Student: The target is an acyl carrier protein from Erysipelotrichales: MEYFDRIKEVLNDKLHGKELTLDSSFRDLGIDSLDLVDLVFELEEEIGVEFEDEELMSITTVKDLLTLIDKKTA

The starting antibody Fv, numbered sequentially along its heavy (H:) and light (L:) chains, is: VH: EVQLQESGPGLVKPSQSLSLTCTVTGYSITGFISYNWLRQLPGNKLEWMGYIRSRGRTGYNPSLKRRISITRDTSKNQFFLQLNSVTTEDTATYYCARLEIALFTMTYYWGQGTSVTVSS VL: DIQMTQTTSSLSASLGDRVTISCRASQDISSFLNWYQQKPDGTVKLLIYYASRLASGVPSRFSGSGSGTDYSLTISNLDQDDIATYFCQQFRSKPYTFGGGTKLEIK

Modelled complex:
């Protein structure tokens, strides 16, 4: 499953026409903390893992989140 | 502002279990939340004991892994520490703390601490 | 386990001084480091997170710096309210270990 497309799908109503790229910062996209929490919780349920505090603190861009997902699913 | 208060007995006998309650009050903010127990041993030695996250997953310090249990009652805004088979080396000031992470912002509120002595 | 070392256990300074407290990790912690203030009554407050970010409500005369294994807390314009013990903590990996603390006294 392509998790980039999943992130785009979950965030679609919050992007307000902004383009989502790997380098997109969640802050610059205007994604608030609740939206990010909801996204991450949904991904955790789909993958069957729970991210650690230090991992959550490292998430800034879409690429960061995808890199973390790859780490947890490998 | 979030406030935390530890409660429980201040004296526990060796080989028994130490049980503490943390009561959390104040507005909850939006982020990834973990509920932590920490302790300060003699000589200023702060030790992270473990946490329970909002969805119930726990993480423990390996040094305590077979003796520690952290649980939560969401309906009462409380979380709990149980430390089994205590010895005098478990004499410490115990803290509860609530960590919240949101978009590279951290808040980390600690309780005032409660002194626990393990003695015959 | 990652060991955190604060080689200075106590420090004496005058009001208005600038002091620097050091913290060293036994391995690279990539700025996953917090600084805490413990007042004499035992209460603890987060001062700095992620090595250099000021926690909410903390005066800007507190600052953090460093990278890799070496980190510092700087307190400028020292105030009577700054009498405390200061701890660093890494959160790079479990268990999240603390330094031994640096006690600051005002002479």

Tutor: Every structure and binding effect we discuss is a computational prediction, not a measurement.

Student: What does H:I101K do? That CDR-H3 isoleucine rests against the target's D53 and M57.

Tutor: It is predicted to bind far worse, and no reliable pose emerges. Lysine might seem a good partner for D53, but this spot probably needs a compact, nonpolar side chain against M57.

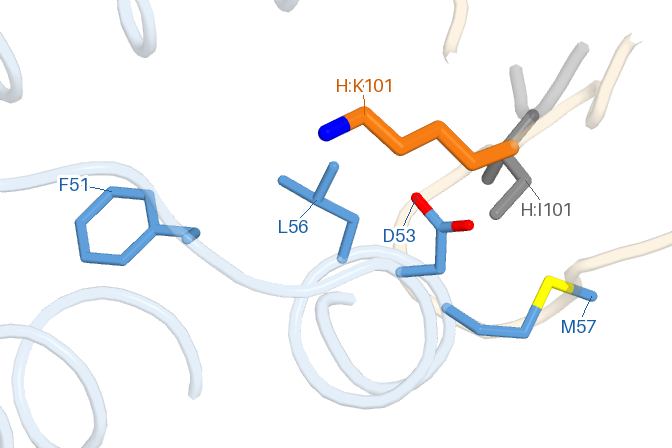
H:I101K is overlaid on the earlier design's pose near F51, D53, L56 and M57, with the old side chain gray, the new one orange and target residues blue. Dashes in these pictures mark polar contacts in a single prediction; the description keeps to bonds found in a majority of the models.

Student: And L:Y49F, at a framework tyrosine that touches the target's M57?

Tutor: The edit is predicted to be tolerated, with no gain, so it is not kept. Phenylalanine still meets M57, suggesting that the hydroxyl adds little.

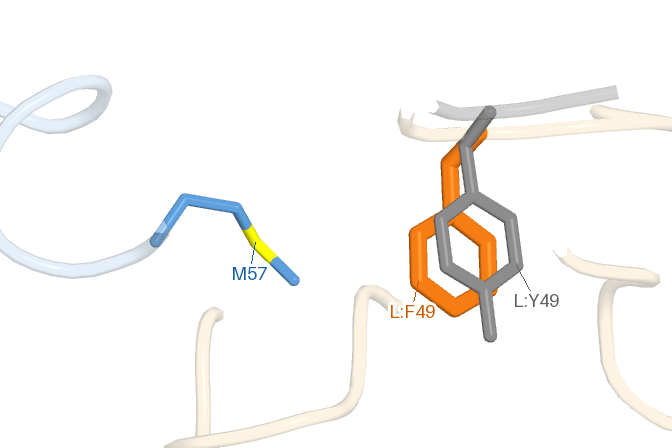
L:Y49F is shown beside the target's M57.

Student: H:M106 in CDR-H3 also lies against M57. What happens with H:M106W?

Tutor: That design ranks lower, and its placement on the target is uncertain. A large, rigid tryptophan may not fit where a flexible methionine does.

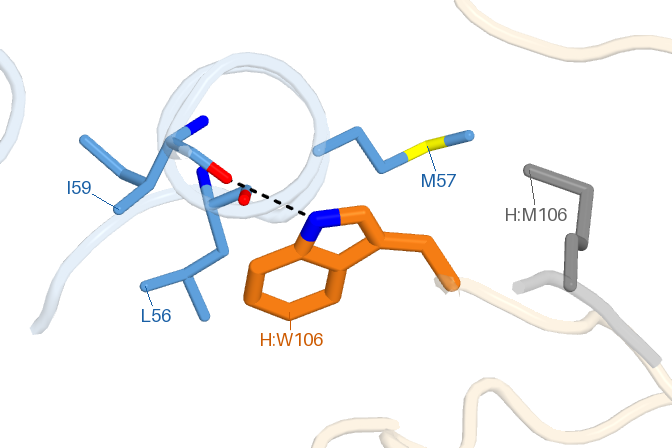
H:M106W is shown with the target's L56, M57 and I59.

Student: What about H:I101P, replacing the isoleucine next to D53 and M57?

Tutor: It is predicted to bind worse, with no dependable pose. Proline is nonpolar, but it has less reach and constrains the backbone, so it may lose packing or distort the loop.

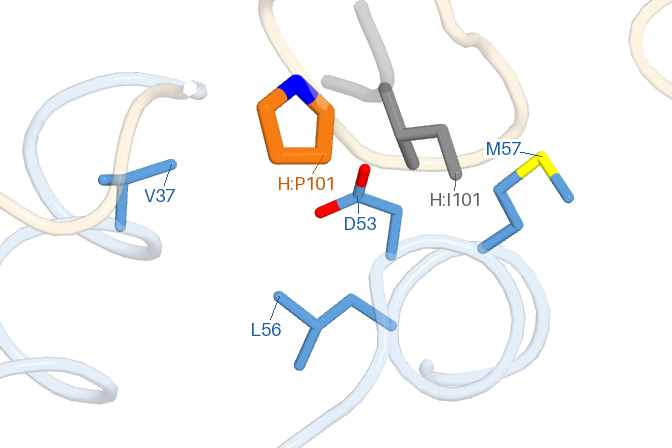
H:I101P is shown with the target's V37, D53, L56 and M57.

Student: H:R57 in CDR-H2 lies along the target's E50 and forms a salt bridge with it. How does H:R57Y fare?

Tutor: It ranks about level, and the starting design remains the best design so far. Tyrosine gives up the salt bridge but still lies against E50, so its broad ring may compensate in this setting.

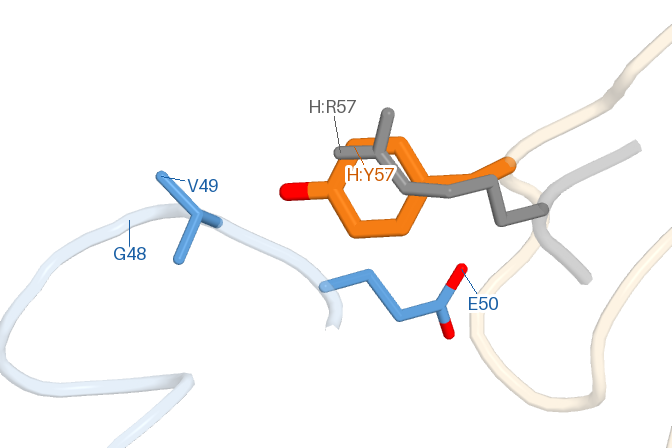
H:R57Y is shown with the target's G48, V49 and E50.

Student: Take H:F32Q + H:L99F. The CDR-H1 phenylalanine covers the target's V37, V40, F41 and L56, while the CDR-H3 leucine touches D53.

Tutor: The pair is predicted to be damaging, and the pose is unresolved. Polar glutamine seems a poor match for that hydrophobic patch, but added bulk at H:99 could also be responsible.

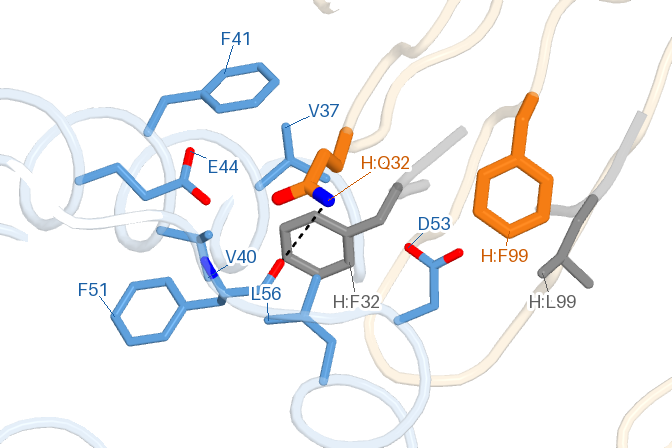
H:F32Q + H:L99F is shown with target residues including V37, V40, F41, D53 and L56.

Student: How about H:R53Y + H:I101V? The CDR-H2 arginine has a salt bridge to the target's D53 and a hydrogen bond to its F51 backbone, and the isoleucine meets D53 and M57.

Tutor: This design ranks far lower and yields no trustworthy pose. Tyrosine cannot supply the positive charge, and valine shortens the side chain facing M57. Either or both could explain the drop.

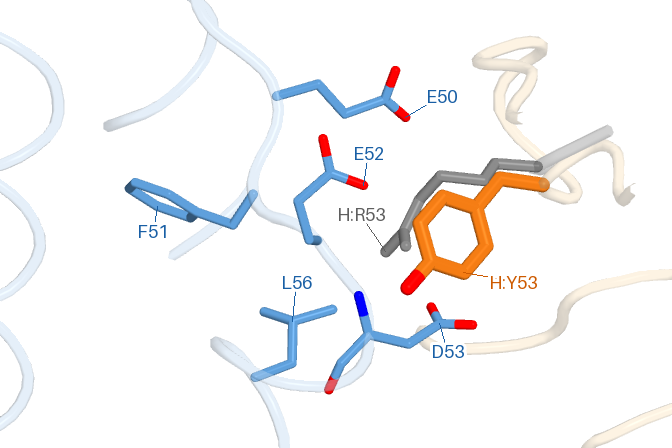
H:R53Y is overlaid on the earlier design's pose near the target's E50, F51, E52, D53 and L56.

Student: And H:I101P + L:K94T? Besides the isoleucine at D53 and M57, this changes a CDR-L3 lysine that pairs with the target's E52.

Tutor: Predicted binding is far worse. The proline alone costs less, so threonine seems to add to the harm here. With the pose uncertain, we cannot pin that on the missing salt bridge.

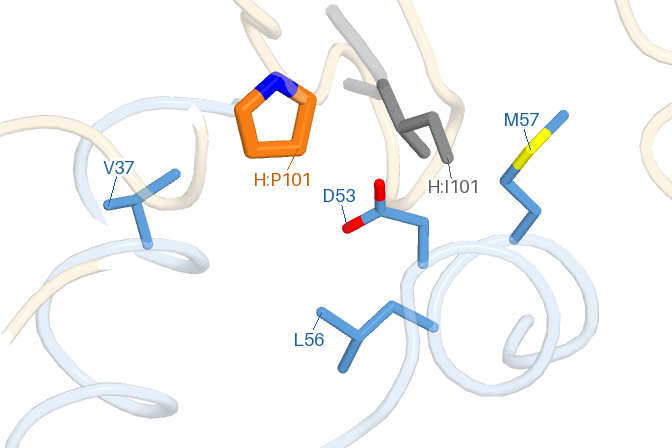
H:I101P is shown with the target's V37, D53, L56 and M57.

Student: H:S54 in CDR-H2 only grazes the target's F41. What comes of H:S54Q?

Tutor: It is predicted to bind better and becomes the best design so far. Glutamine settles against F41, probably because its longer side chain spans a gap that serine leaves open.

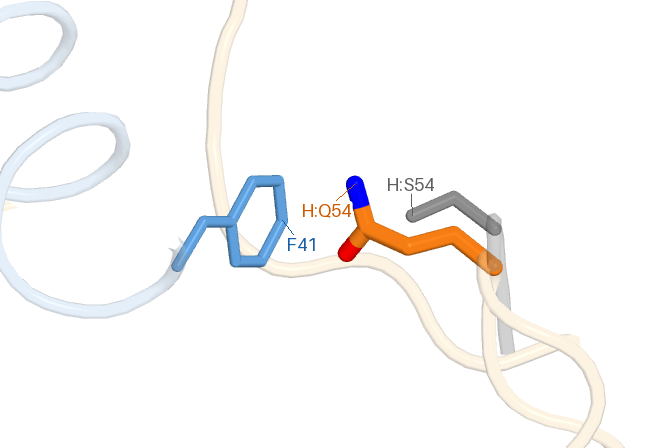
H:S54Q is shown beside the target's F41.

Student: What about adding H:I29S? That CDR-H1 isoleucine has no consistent contact with the target.

Tutor: The design ranks higher, so the edit is carried forward with H:S54Q. Serine merely brushes the target's L34, which hardly explains the gain. An indirect effect on the loop's shape is possible.

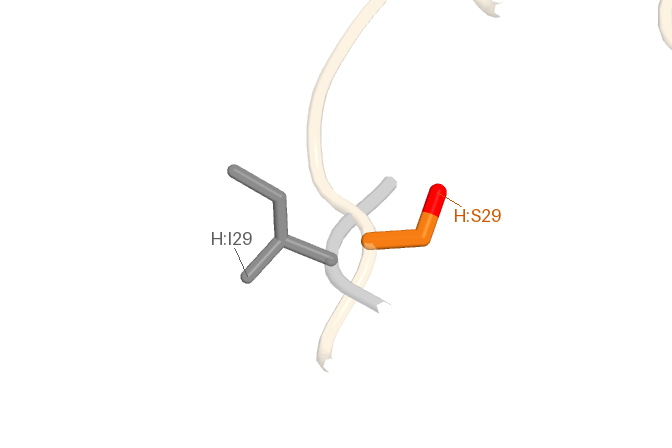
H:I29S is shown with no target residue close enough to be drawn.

Student: In that design, H:L103 in CDR-H3 sits against the target's D32, S33 and L36. What does H:L103F do?

Tutor: It is predicted to bind worse. The ring keeps those neighbours and reaches F26 and R27 too, but H:T30 loses L34, H:L99 loses D53, and L:R92 comes near the target's like-charged K71. The extra bulk may shift the binder, costing more elsewhere than it gains locally.

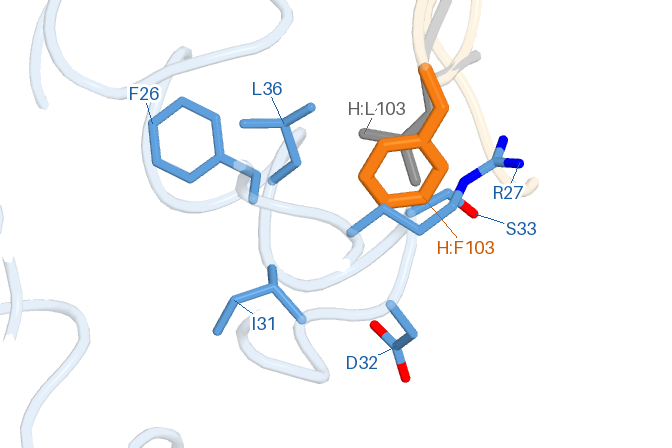
H:L103F is shown with the target's F26, R27, I31, D32, S33 and L36.

Student: Consider H:S29I + H:F104M. The serine brushes L34, and the CDR-H3 phenylalanine now rests on M57.

Tutor: Together they rank far below the best design so far. Methionine meets the target's S58 and T60 and forms a backbone-to-backbone hydrogen bond with M57, which L:F91 also gains as a neighbour. However, the restored isoleucine has no lasting contact, H:T30 leaves L34, H:S34 loses its hydrogen bond to D53, and H:R55 loses its salt bridge to E44. Undoing a favorable edit probably contributes, so methionine's own effect is unclear.

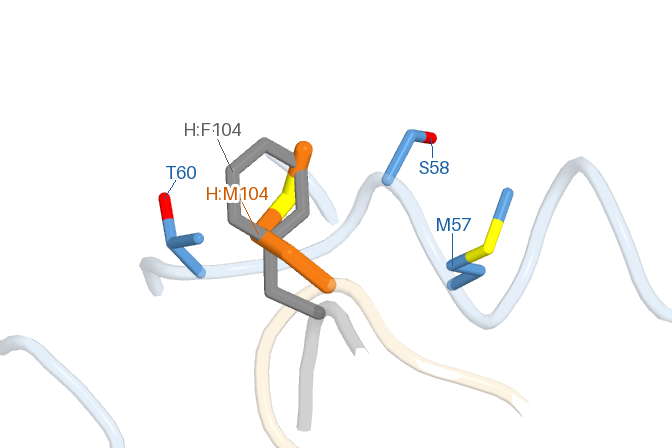
H:F104M is shown with the target's M57, S58 and T60.

Student: And H:Q54L + L:F91Y? The glutamine lies against F41, and the CDR-L3 phenylalanine against the target's D53 and E54.

Tutor: The combination is predicted to be very damaging. Leucine fails to hold F41, while tyrosine touches E54 and M57 instead of D53 and E54. H:Y51 loses its hydrogen bond to E52, and H:L99 leaves D53. Hydrophobicity alone seems insufficient to engage F41 from H:54, though the blame cannot be divided between the edits.

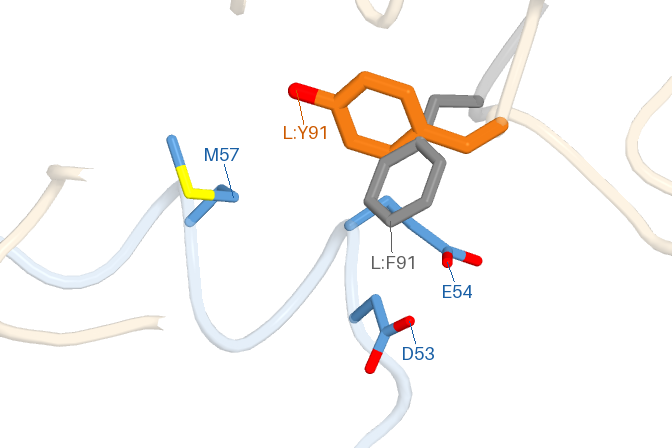
L:F91Y is shown with the target's D53, E54 and M57.

Student: What happens with H:F104V + L:K94L, replacing the ring on M57 and the lysine paired with E52?

Tutor: This is predicted to be advantageous, and both edits join the best design so far. Valine only skims the target's M57, I59 and T60, and leucine only skims E52. L:F91 gains M57 and L:Y96 gains a hydrogen bond to D53, while H:S34 loses its bond to D53 and H:R53 loses its links to E50 and the F51 backbone. The light chain may settle more favorably, but neither edit can be credited alone. The lysine's salt bridge appears dispensable here.

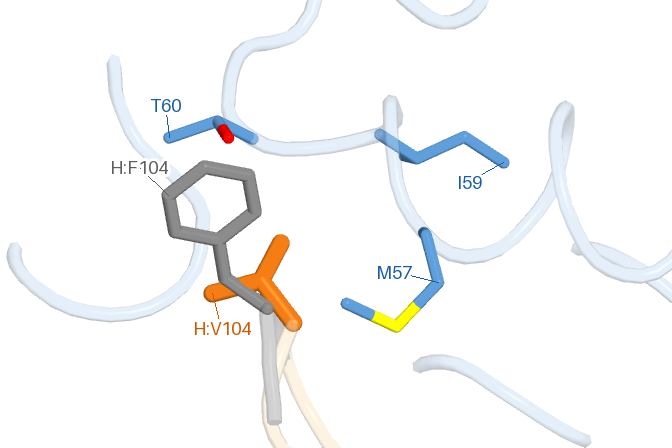
H:F104V is shown with the target's M57, I59 and T60.

Student: H:R57 now lies along E50 and forms salt bridges with E50 and E52. How does H:R57H compare?

Tutor: It ranks lower. Histidine still touches E50 but loses the salt bridges, although H:R53 picks one up with E50. Shorter and mostly neutral, histidine probably offers neither arginine's charge nor tyrosine's broad surface. The arginine may also matter more now that it reaches E52.

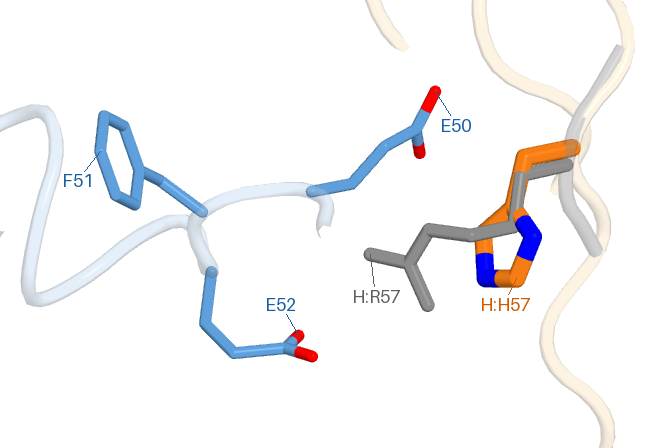
H:R57H is shown with the target's E50, F51 and E52.

Student: What about H:R55Y? This CDR-H2 arginine lies against F41, hydrogen-bonds to its backbone, and pairs with the target's E44 and E50.

Tutor: The design is predicted to bind far worse. Tyrosine keeps only the packing against F41, and H:Q54 loses its own contact there. Arginine likely suits this spot because its long stem can lie on the ring while its charged tip reaches the acids.

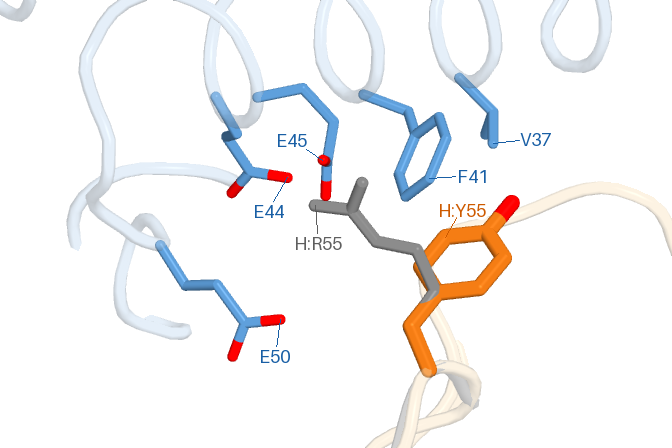
H:R55Y is shown with the target's V37, F41, E44, E45 and E50.

Student: And H:I101S + L:Y49R? The isoleucine now touches the target's D53, L56 and M57, and the tyrosine touches M57.

Tutor: It ranks far lower, with no reliable pose. Both edits put polar groups where nonpolar surface meets M57, a plausible cause, though their effects cannot be separated.

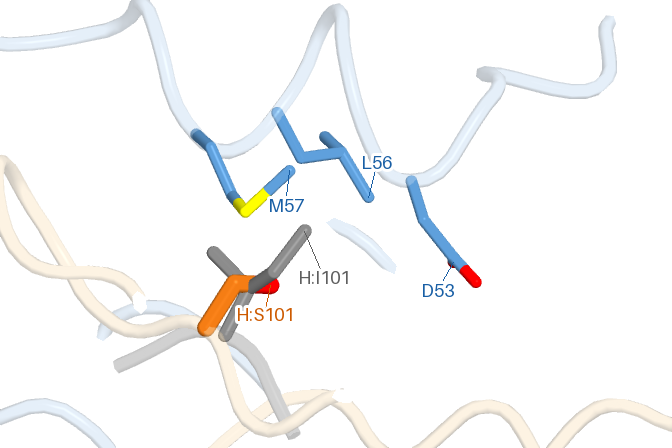
H:I101S is shown with the target's D53, L56 and M57.

Student: Which design comes out best overall?

Tutor: The one carrying H:I29S + H:S54Q + H:F104V + L:K94L. It is predicted to bind far better than the start, and its interface is modelled with confidence.

Its sequence is: VH: EVQLQESGPGLVKPSQSLSLTCTVTGYSSTGFISYNWLRQLPGNKLEWMGYIRQRGRTGYNPSLKRRISITRDTSKNQFFLQLNSVTTEDTATYYCARLEIALVTMTYYWGQGTSVTVSS VL: DIQMTQTTSSLSASLGDRVTISCRASQDISSFLNWYQQKPDGTVKLLIYYASRLASGVPSRFSGSGSGTDYSLTISNLDQDDIATYFCQQFRSLPYTFGGGTKLEIK

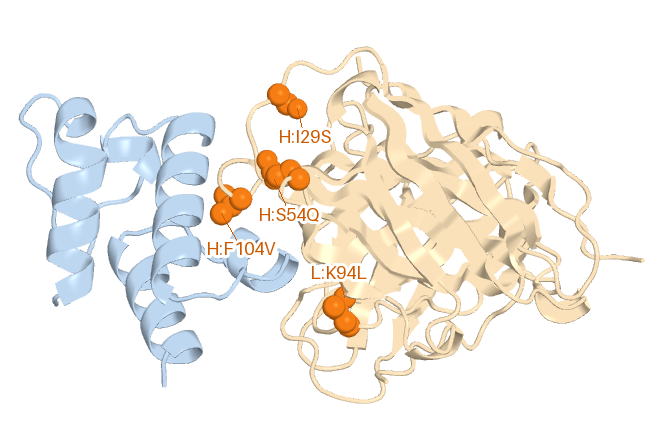
The whole final complex is shown with the target pale blue, the binder pale orange, and side chains that differ from the start as orange spheres.

Student: So what does this target want from a binder?

Tutor: The predictions favor nonpolar side chains that fit its hydrophobic surface closely. H:F32 provides a ring over the target's L36, V37, V40, F41 and L56, and H:L103 fits beside D32, S33 and L36. Around M57 sit H:I101, H:M106 and the rings of L:Y49 and L:F91. Every design that replaces H:I101 ranks lower, whereas L:49 accepts tyrosine or phenylalanine.

For the target's acidic residues, they favor arginines in CDR-H2: H:R55 with E44 and E50, H:R57 with E50 and E52, and H:R53 with D53. H:Y51 and L:Y96 add hydrogen bonds to E52 and D53. Glutamine is favored at H:54 beside F41 and serine at H:29, while H:V104 and L:L94 are supported only as a pair.

They argue against lysine or proline at H:101, bulky rings at H:103 or H:106, tyrosine at H:55 and histidine at H:57. Although the target is acidic, the predictions favor positive charge only in particular places, and a new contact seems worthwhile only if the rest of the interface stays well seated.